Target, an archaeal homolog of the protein translation factor SUI1: MSVEILDSILKGVFKEQQVIKIRVEKRKGHRDVTIITGFDTKDPELRKIVSELKSKLACGGTIKDDHVELQGDHRHKVKEFLIAKGFSESNILVE

Starting binder, a nanobody (VHH), numbered sequentially along its chain: EVQLQASGGGLVQAGGSLRLSCAASRSITNIKREGWYRQAPGKQRELVASITDDGSTDYPDSVKGRFAISRDNAENTVYLQMNSLKPEDTAVYYCNTKIGFARAFWGQGTQVTVSS

A model of the two together, with the target as the first chain:
């Protein structure tokens, strides 16, 4: 078995396990809220990242204990933003 | 969805050594921290070694000088060398990897049993 074939097999067995999930939740008054899970809400850098995201999307939002909320349906734009920050598309699930 | 794979556990006599491995499926960019944790029956999971992206390591006093964490970037593998093992080191050992500001990934555990 060539080194290239073996390397491909090993890489296929151990996919990167990191899932950022982006969904929309309908709230009172016909408002959409984008819900993002998978962030480390205790990471000090997250506050900077969420502030940057709110500015780019011109929306309100907040960091909760286990997720981030953004006013409006920003699922696609959030995915693009995360890819630009270095996350692999395969680790981002838009629901 | 894939989890990290911890391996290398087993049964060893007190004073012995084991090397645990935590393999990731590919090279990962933007790793902030990798760590080893253990959990004995009836106890909370505790950190036993960590290594940050700048190479800094951290150990609790209970294992300092006996355990060493290292990373082989060419193999996408993090190791825990455990020397001078004691019965109180008996536990399930877990590894994790934190990428950027996302939650850490956890692997399945590997059992380490140290007999007197």
């Amino acid at each position: 078995m060539s080194v290239e074939i073996l390397d491909s097999i090993l890489k296929g067995v151990f996919k990167e396990q990191q899932v950022i999930k982006i969904r929309v939740e309908k709230r009172k008054g016909h408002r959409d809220v984008t819900i993002i899970t998978g962030f480390d809400t205790k990471d000090p850098e997250l506050r900077k990242i969420v502030s940057e995201l709110k500015s780019k999307l011109a929306c309100g939002g907040t960091i909760k204990d286990d997720h981030v909320e953004l006013q409006g349906d920003h699922r696609h734009k959030v995915k693009e933003f995360l890819i630009a920050k270095g996350f692999s598309e395969s680790n981002i699930l838009v629901e | 969805e894939v989890q990290l794979q911890a391996s290398g556990g087993g049964l060893v006599q007190a004073g012995g050594s084991l090397r645990l491995s935590c393999a990731a499926s590919r090279s990962i960019t933007n790793i902030k921290r990798e760590g080893w944790y253990r959990q004995a029956p009836g106890k909370q999971r505790e950190l036993v070694a960590s290594i940050t992206d700048d190479g800094s390591t951290d150990y609790p006093d209970s294992v300092k000088g006996r355990f060493a964490i290292s990373r082989d970037n060419a193999e996408n593998t993090v190791y825990l060398q455990m020397n001078s093992l004691k019965p109180e080191d008996t536990a399930v050992y877990y590894c994790n990897t934190k990428i950027g500001f996302a939650r850490a990934f956890w692997g399945q555990g590997t059992q380490v049993t140290v007999s007197s």

The site combined hydrophobic target residues (Phe39, Leu46, Ile49, Leu82 and Phe87) with acidic ones (Asp40, Asp43 and Glu45) and a stretch around Gln18. The starting binder met it mostly through its CDR3 loop, where Phe101 lay against the hydrophobic group and Lys98 formed salt bridges with Asp40 and Asp43. All structures and binding outcomes here were computed, and none was measured.

Trial 1 put lysine in place of the binder's Arg103, in CDR3, and came out ahead in the prediction. Arginine had rested against the target's Gly38, sharing a backbone hydrogen bond with it, and had also bonded to the backbone of Asp66. Lysine gave up Asp66, kept both Gly38 contacts and added packing against Asp40. Its slimmer, still positive side chain may have fitted better beside that acidic residue. Elsewhere, the binder's Ile99 gained contact with Phe87, and its Phe105 moved from Gln18 to Val19. This design became the running best.

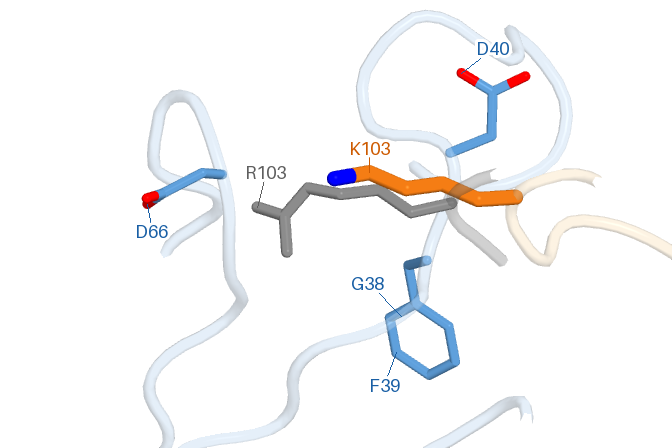
Lysine (orange) in place of the binder's Arg103 (gray), with target residues Gly38, Phe39, Asp40 and Asp66 in blue. Dashes in these pictures mark polar contacts in a single prediction; a bond that most other predictions lack is treated as absent in the text.

In trial 2, lysine in place of Arg26, in CDR1, came out about level with the running best. Both side chains only grazed the target's Ser90, so little seemed to depend on which positive residue sat there. A few contacts shifted elsewhere, and the replacement was not kept.

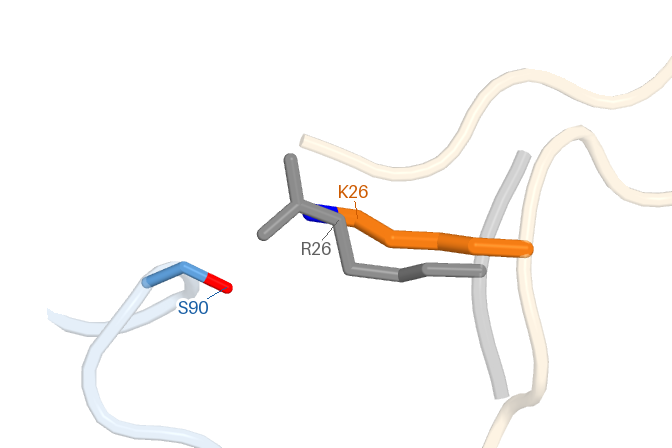
Lysine in place of the binder's Arg26, beside the target's Ser90.

Trial 3 combined leucine in place of Lys32, in CDR1, with asparagine in place of Lys103, and the pair came out far behind in the prediction. No reliable pose emerged. In the running best, Lys32 formed a salt bridge with the target's Asp43, and Lys103 lay against Gly38 and Asp40. Removing positive charges beside an acidic surface was a plausible cause, though neither replacement was tested alone.

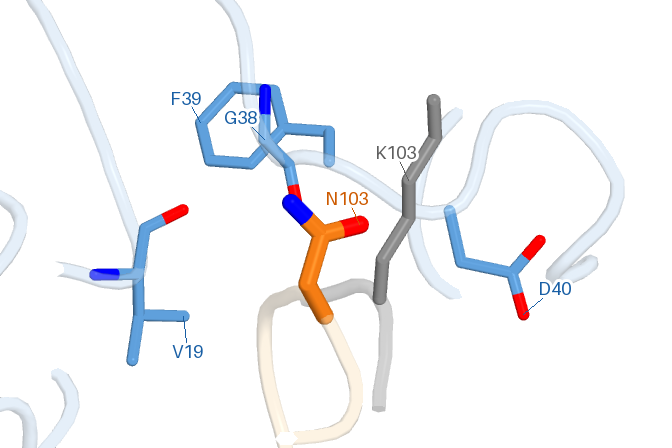
Asparagine in place of the binder's Lys103, laid onto the earlier pose near the target's Val19, Gly38, Phe39 and Asp40.

With valine in place of Phe105, in CDR3, trial 4 finished roughly even in the prediction. The ring had touched the target's Val19, whereas the smaller valine touched Gln17. The binder's Lys103 lost its packing on Asp40, and its Glu1 drew near the like-charged Glu16. The phenylalanine ring appeared dispensable in this design, but with nothing gained it stayed.

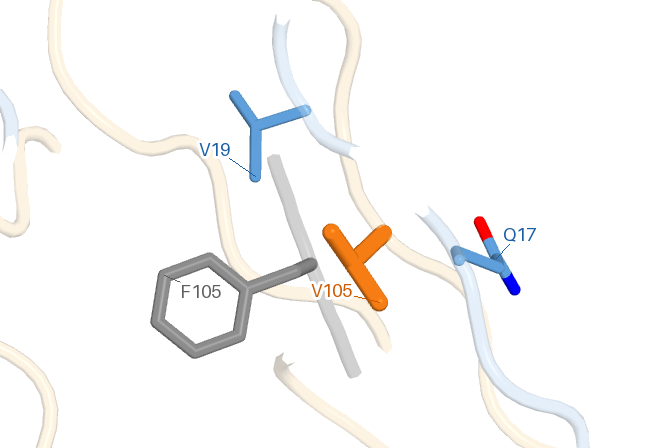
Valine in place of the binder's Phe105, with the target's Gln17 and Val19.

Trial 5 introduced glycine in place of Thr29, in CDR1, and glutamine in place of Phe101. It came out far behind, with no dependable predicted pose. Thr29 had hydrogen-bonded to the backbone of the target's Gly86. Phe101 had packed against Phe39, Glu45, Leu46, Ile49, Leu82 and Phe87 while its backbone bonded to that of Asp40. A polar amide would be a poor match for such oily surroundings, although the lost threonine could also have mattered.

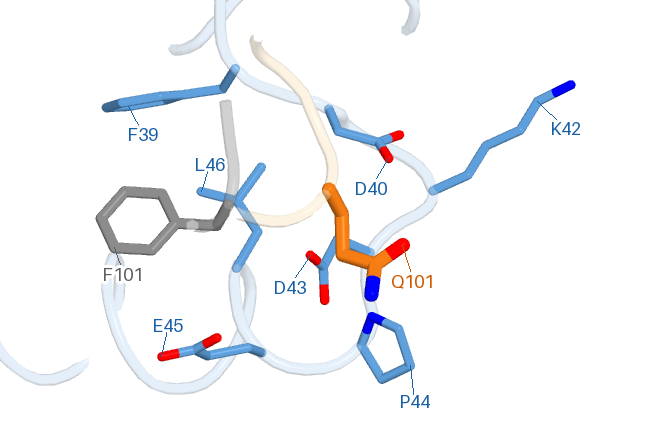
Glutamine in place of the binder's Phe101, laid onto the earlier pose near target residues including Phe39, Asp40, Glu45 and Leu46.

Methionine in place of Phe101, the only replacement in trial 6, came out far behind in the prediction. The binder could no longer be placed with confidence. Methionine is hydrophobic too, but it is flexible and lacks a broad, flat face. In this design, the ring's fit among the target's Phe39, Leu46 and Phe87 was apparently needed to settle the loop.

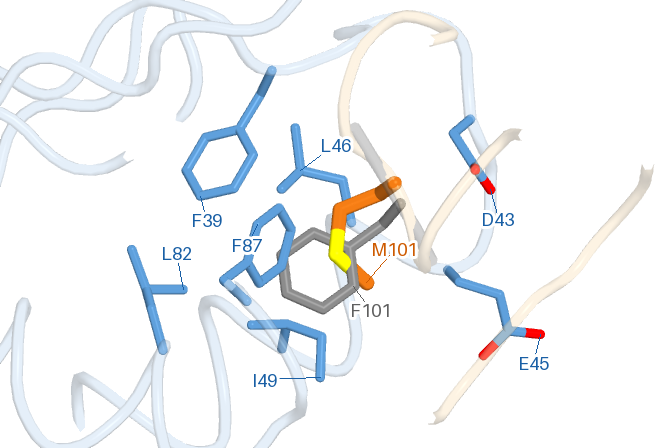
Methionine in place of the binder's Phe101, among target residues including Phe39, Leu46, Ile49 and Phe87.

Trial 7 paired tryptophan in place of Ile99, in CDR3, with arginine in place of Phe101, and the prediction put it far behind. Both original residues had packed against the target's Phe87, and the variant had no trustworthy pose. Burying arginine's charge among hydrophobic side chains would be costly, and the bulky tryptophan might have crowded the loop. Their effects could not be separated.

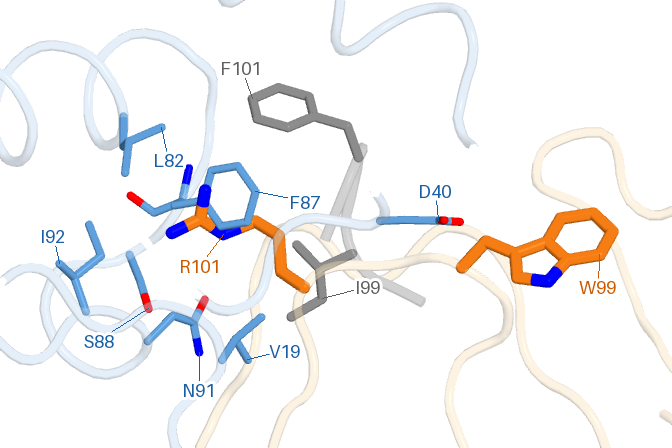
Arginine in place of the binder's Phe101 and tryptophan in place of Ile99, laid onto the earlier pose near the target's Asp40, Leu82 and Phe87.

Trial 8 brought methionine in place of Gly100 and proline in place of Ala104, both in CDR3, and came out ahead in the prediction. Glycine, having no side chain, had only brushed the target's Asp43, whereas methionine lay across Lys85, Gly86 and Phe87. The binder's Lys103 also gained contact with Phe39. Position 104 made no lasting contact before or after, though proline may have stiffened the loop. Either added packing or added rigidity could have helped, and both replacements entered the running best.

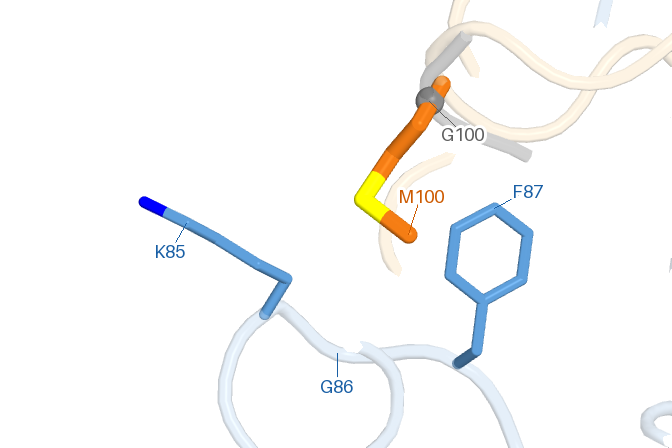
Methionine in place of the binder's Gly100, with the target's Lys85, Gly86 and Phe87.

In trial 9, histidine in place of Ala102, in CDR3, came out far behind in the prediction. Alanine's small methyl group had rested on the target's Phe87, and with histidine no convincing pose was found. The loop as it then stood may have been unable to seat a larger, polar ring, but there were no new contacts to confirm this.

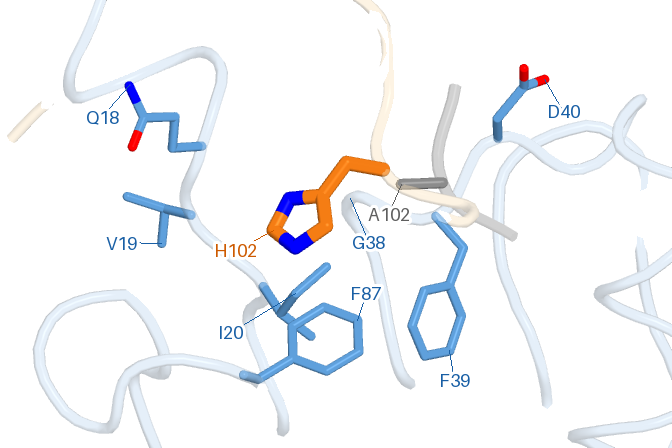
Histidine in place of the binder's Ala102, near target residues including Gln18, Ile20, Gly38 and Phe87.

Arginine in place of Lys98 and glycine in place of Met100 made up trial 10, which landed far behind in the prediction. Its pose was uncertain. Lys98 had bridged to the target's Asp40 and Asp43, and arginine kept the charge but presented it on a wider group. Glycine removed the side chain that covered Lys85 through Phe87. Earlier designs had docked with Gly100, which cast some suspicion on arginine, but they had lacked Pro104.

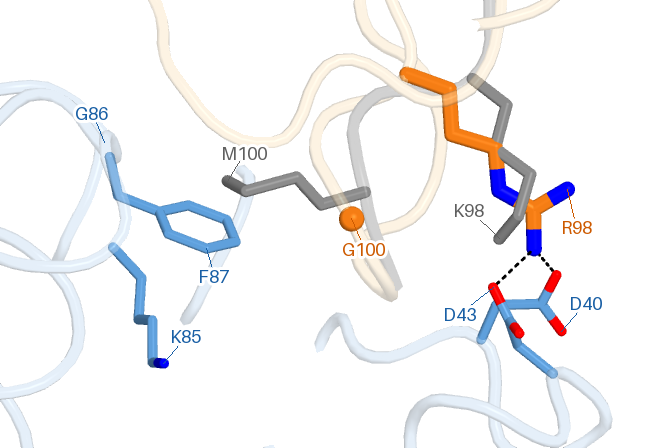
Arginine in place of the binder's Lys98 and glycine in place of Met100, with the target's Asp40, Asp43, Lys85, Gly86 and Phe87.

Trial 11 tried leucine in place of Phe105 and came out about level. By then the phenylalanine only skimmed the target's Gln17 and Val19, while leucine packed against Gln17. As with valine, this modest contact brought no predicted advantage, and the running best stood.

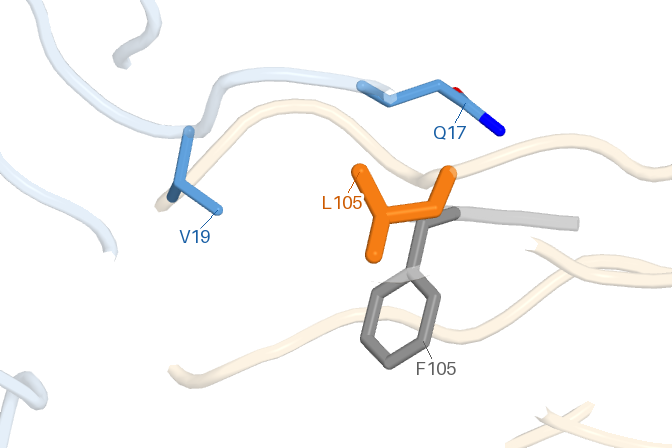
Leucine in place of the binder's Phe105, with the target's Gln17 and Val19.

Trial 12, with asparagine in place of Met100 and arginine in place of Lys103, came out far behind in the prediction. No credible pose remained. The shorter, polar asparagine probably could not reproduce methionine's packing on the target's Lys85, Gly86 and Phe87. Arginine displaced the lysine lying against Gly38 and Phe39, undoing the gain of trial 1. It had been compatible with a pose in the starting design, so it seemed unlikely to be the whole explanation.

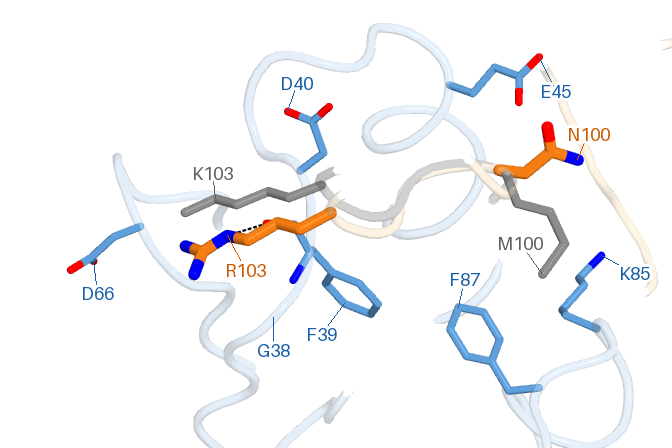
Asparagine in place of the binder's Met100 and arginine in place of Lys103, near target residues including Gly38, Phe39, Lys85 and Phe87.

Trial 13 joined histidine in place of Ala102 with tryptophan in place of Phe105, and it came out far ahead in the prediction. Where alanine had touched only the target's Phe87, histidine packed against Gln18, Ile20 and Phe87 and hydrogen-bonded to the backbones of Gln18 and Gly38. Its ring, able both to pack and to bond, suited this mixed surface. Tryptophan settled against Gln18, replacing phenylalanine's faint contacts, and the binder's Glu1 gained Phe14 and Lys15.

The same histidine had fallen far behind in trial 9, so its value depended on the accompanying tryptophan, which perhaps held the Gln18 region in a suitable position. Tryptophan was never tested alone. The pair was carried into the running best.

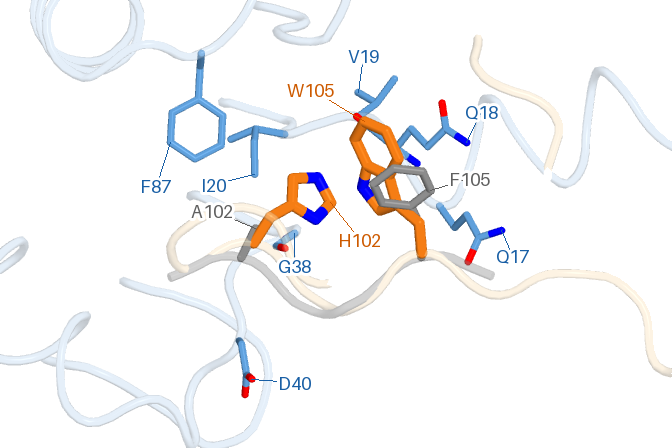
Histidine in place of the binder's Ala102 and tryptophan in place of Phe105, with target residues including Gln18, Ile20, Gly38 and Phe87.

In trial 14, arginine in place of Lys98 together with arginine in place of Phe101 came out far behind, without a reliable predicted pose. One replacement reshaped the partner of the target's Asp40 and Asp43, and the other put a charge where Phe39, Leu46 and Leu82 had met a ring. Each had appeared in an earlier pair that fell far behind, but neither was ever isolated.

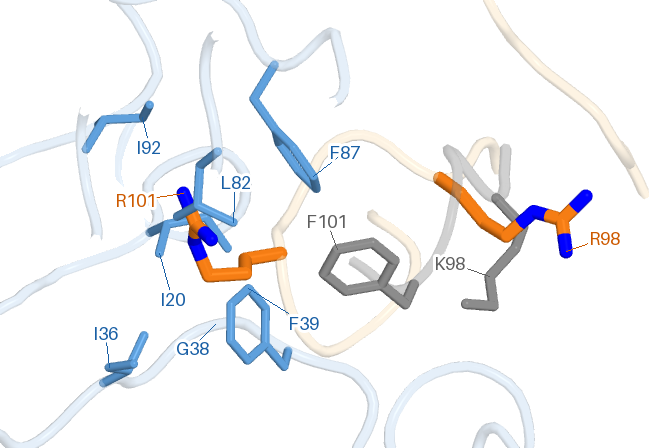
Arginines in place of the binder's Phe101 and Lys98, laid onto the earlier pose near target residues including Phe39, Leu82 and Phe87.

Trial 15 returned to methionine in place of Phe101 and came out about even with the running best. Methionine kept the backbone bond to the target's Asp40 and the packing on Glu45, Leu46, Ile49 and Phe87, losing Phe39 and Leu82 but adding Asp43. The binder's His102 lost its backbone-directed hydrogen bonds and its packing on Gln18, while Trp105 gained Asn91. The contrast with trial 6 suggested that the replacements adopted since then had made the interface less reliant on the ring. Phe101 was retained.

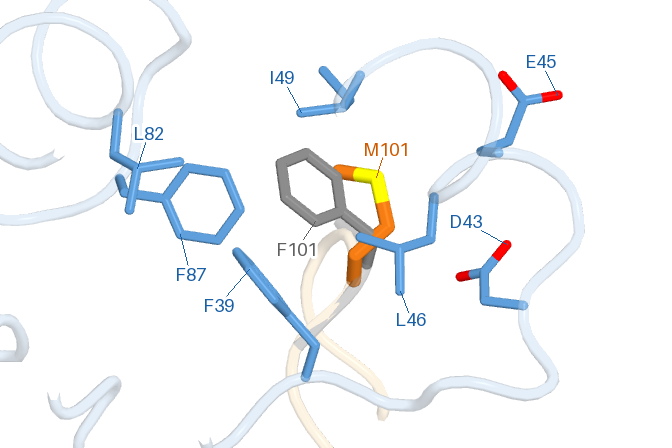
Methionine in place of the binder's Phe101, with target residues including Asp43, Glu45, Leu46, Ile49 and Phe87.

Trial 16 used leucine in place of Phe101 and tyrosine in place of Trp105, and came out far behind in the prediction. The pose could not be established. Branched leucine may have filled the target's hydrophobic patch less well than phenylalanine or methionine. Tyrosine may equally have failed to reproduce tryptophan's contact with Gln18, leaving the binder's His102 unsupported.

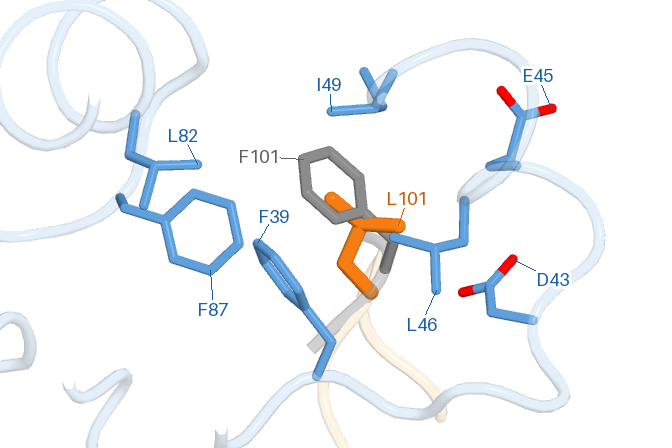
Leucine in place of the binder's Phe101, among target residues including Phe39, Leu46, Leu82 and Phe87.

The best design overall was that of trial 13, carrying Met100, His102, Lys103, Pro104 and Trp105. It came out far ahead of the start in the prediction, with a confidently modelled interface.

Final sequence: EVQLQASGGGLVQAGGSLRLSCAASRSITNIKREGWYRQAPGKQRELVASITDDGSTDYPDSVKGRFAISRDNAENTVYLQMNSLKPEDTAVYYCNTKIMFHKPWWGQGTQVTVSS

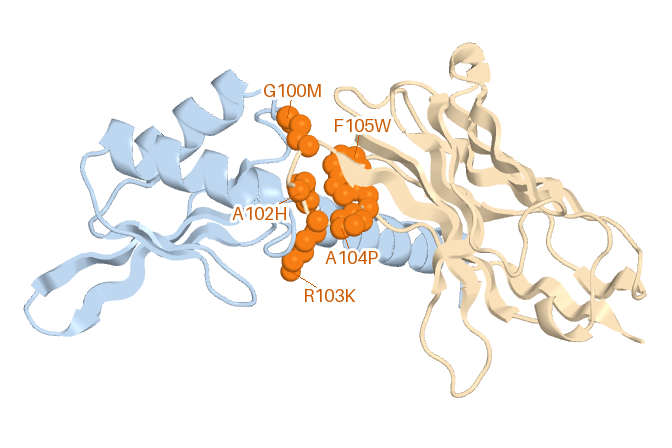
The whole final complex, with the target in pale blue, the binder in pale orange and side chains that differ from the start as orange spheres.

For this target, the predictions favored an interface carried by the binder's CDR3. At its center was a hydrophobic residue at 101, most dependably phenylalanine, facing the target's Phe39, Leu46, Ile49, Leu82 and Phe87. Around it they favored lysine at 98 for Asp40 and Asp43, lysine at 103 beside Gly38, and methionine at 100 over Gly86 and Phe87, adopted together with proline at 104. Histidine at 102 was favored only with tryptophan at 105, both meeting Gln18. The binder's framework added peripheral contacts along the target's helix around Phe14.

The predictions argued against histidine at 102 without its partner. They also disfavored designs with polar or charged residues at 101, arginine at 98, glycine or asparagine substituted for Met100, or the positive charges at 32 and 103 removed, although those replacements were judged only in combinations.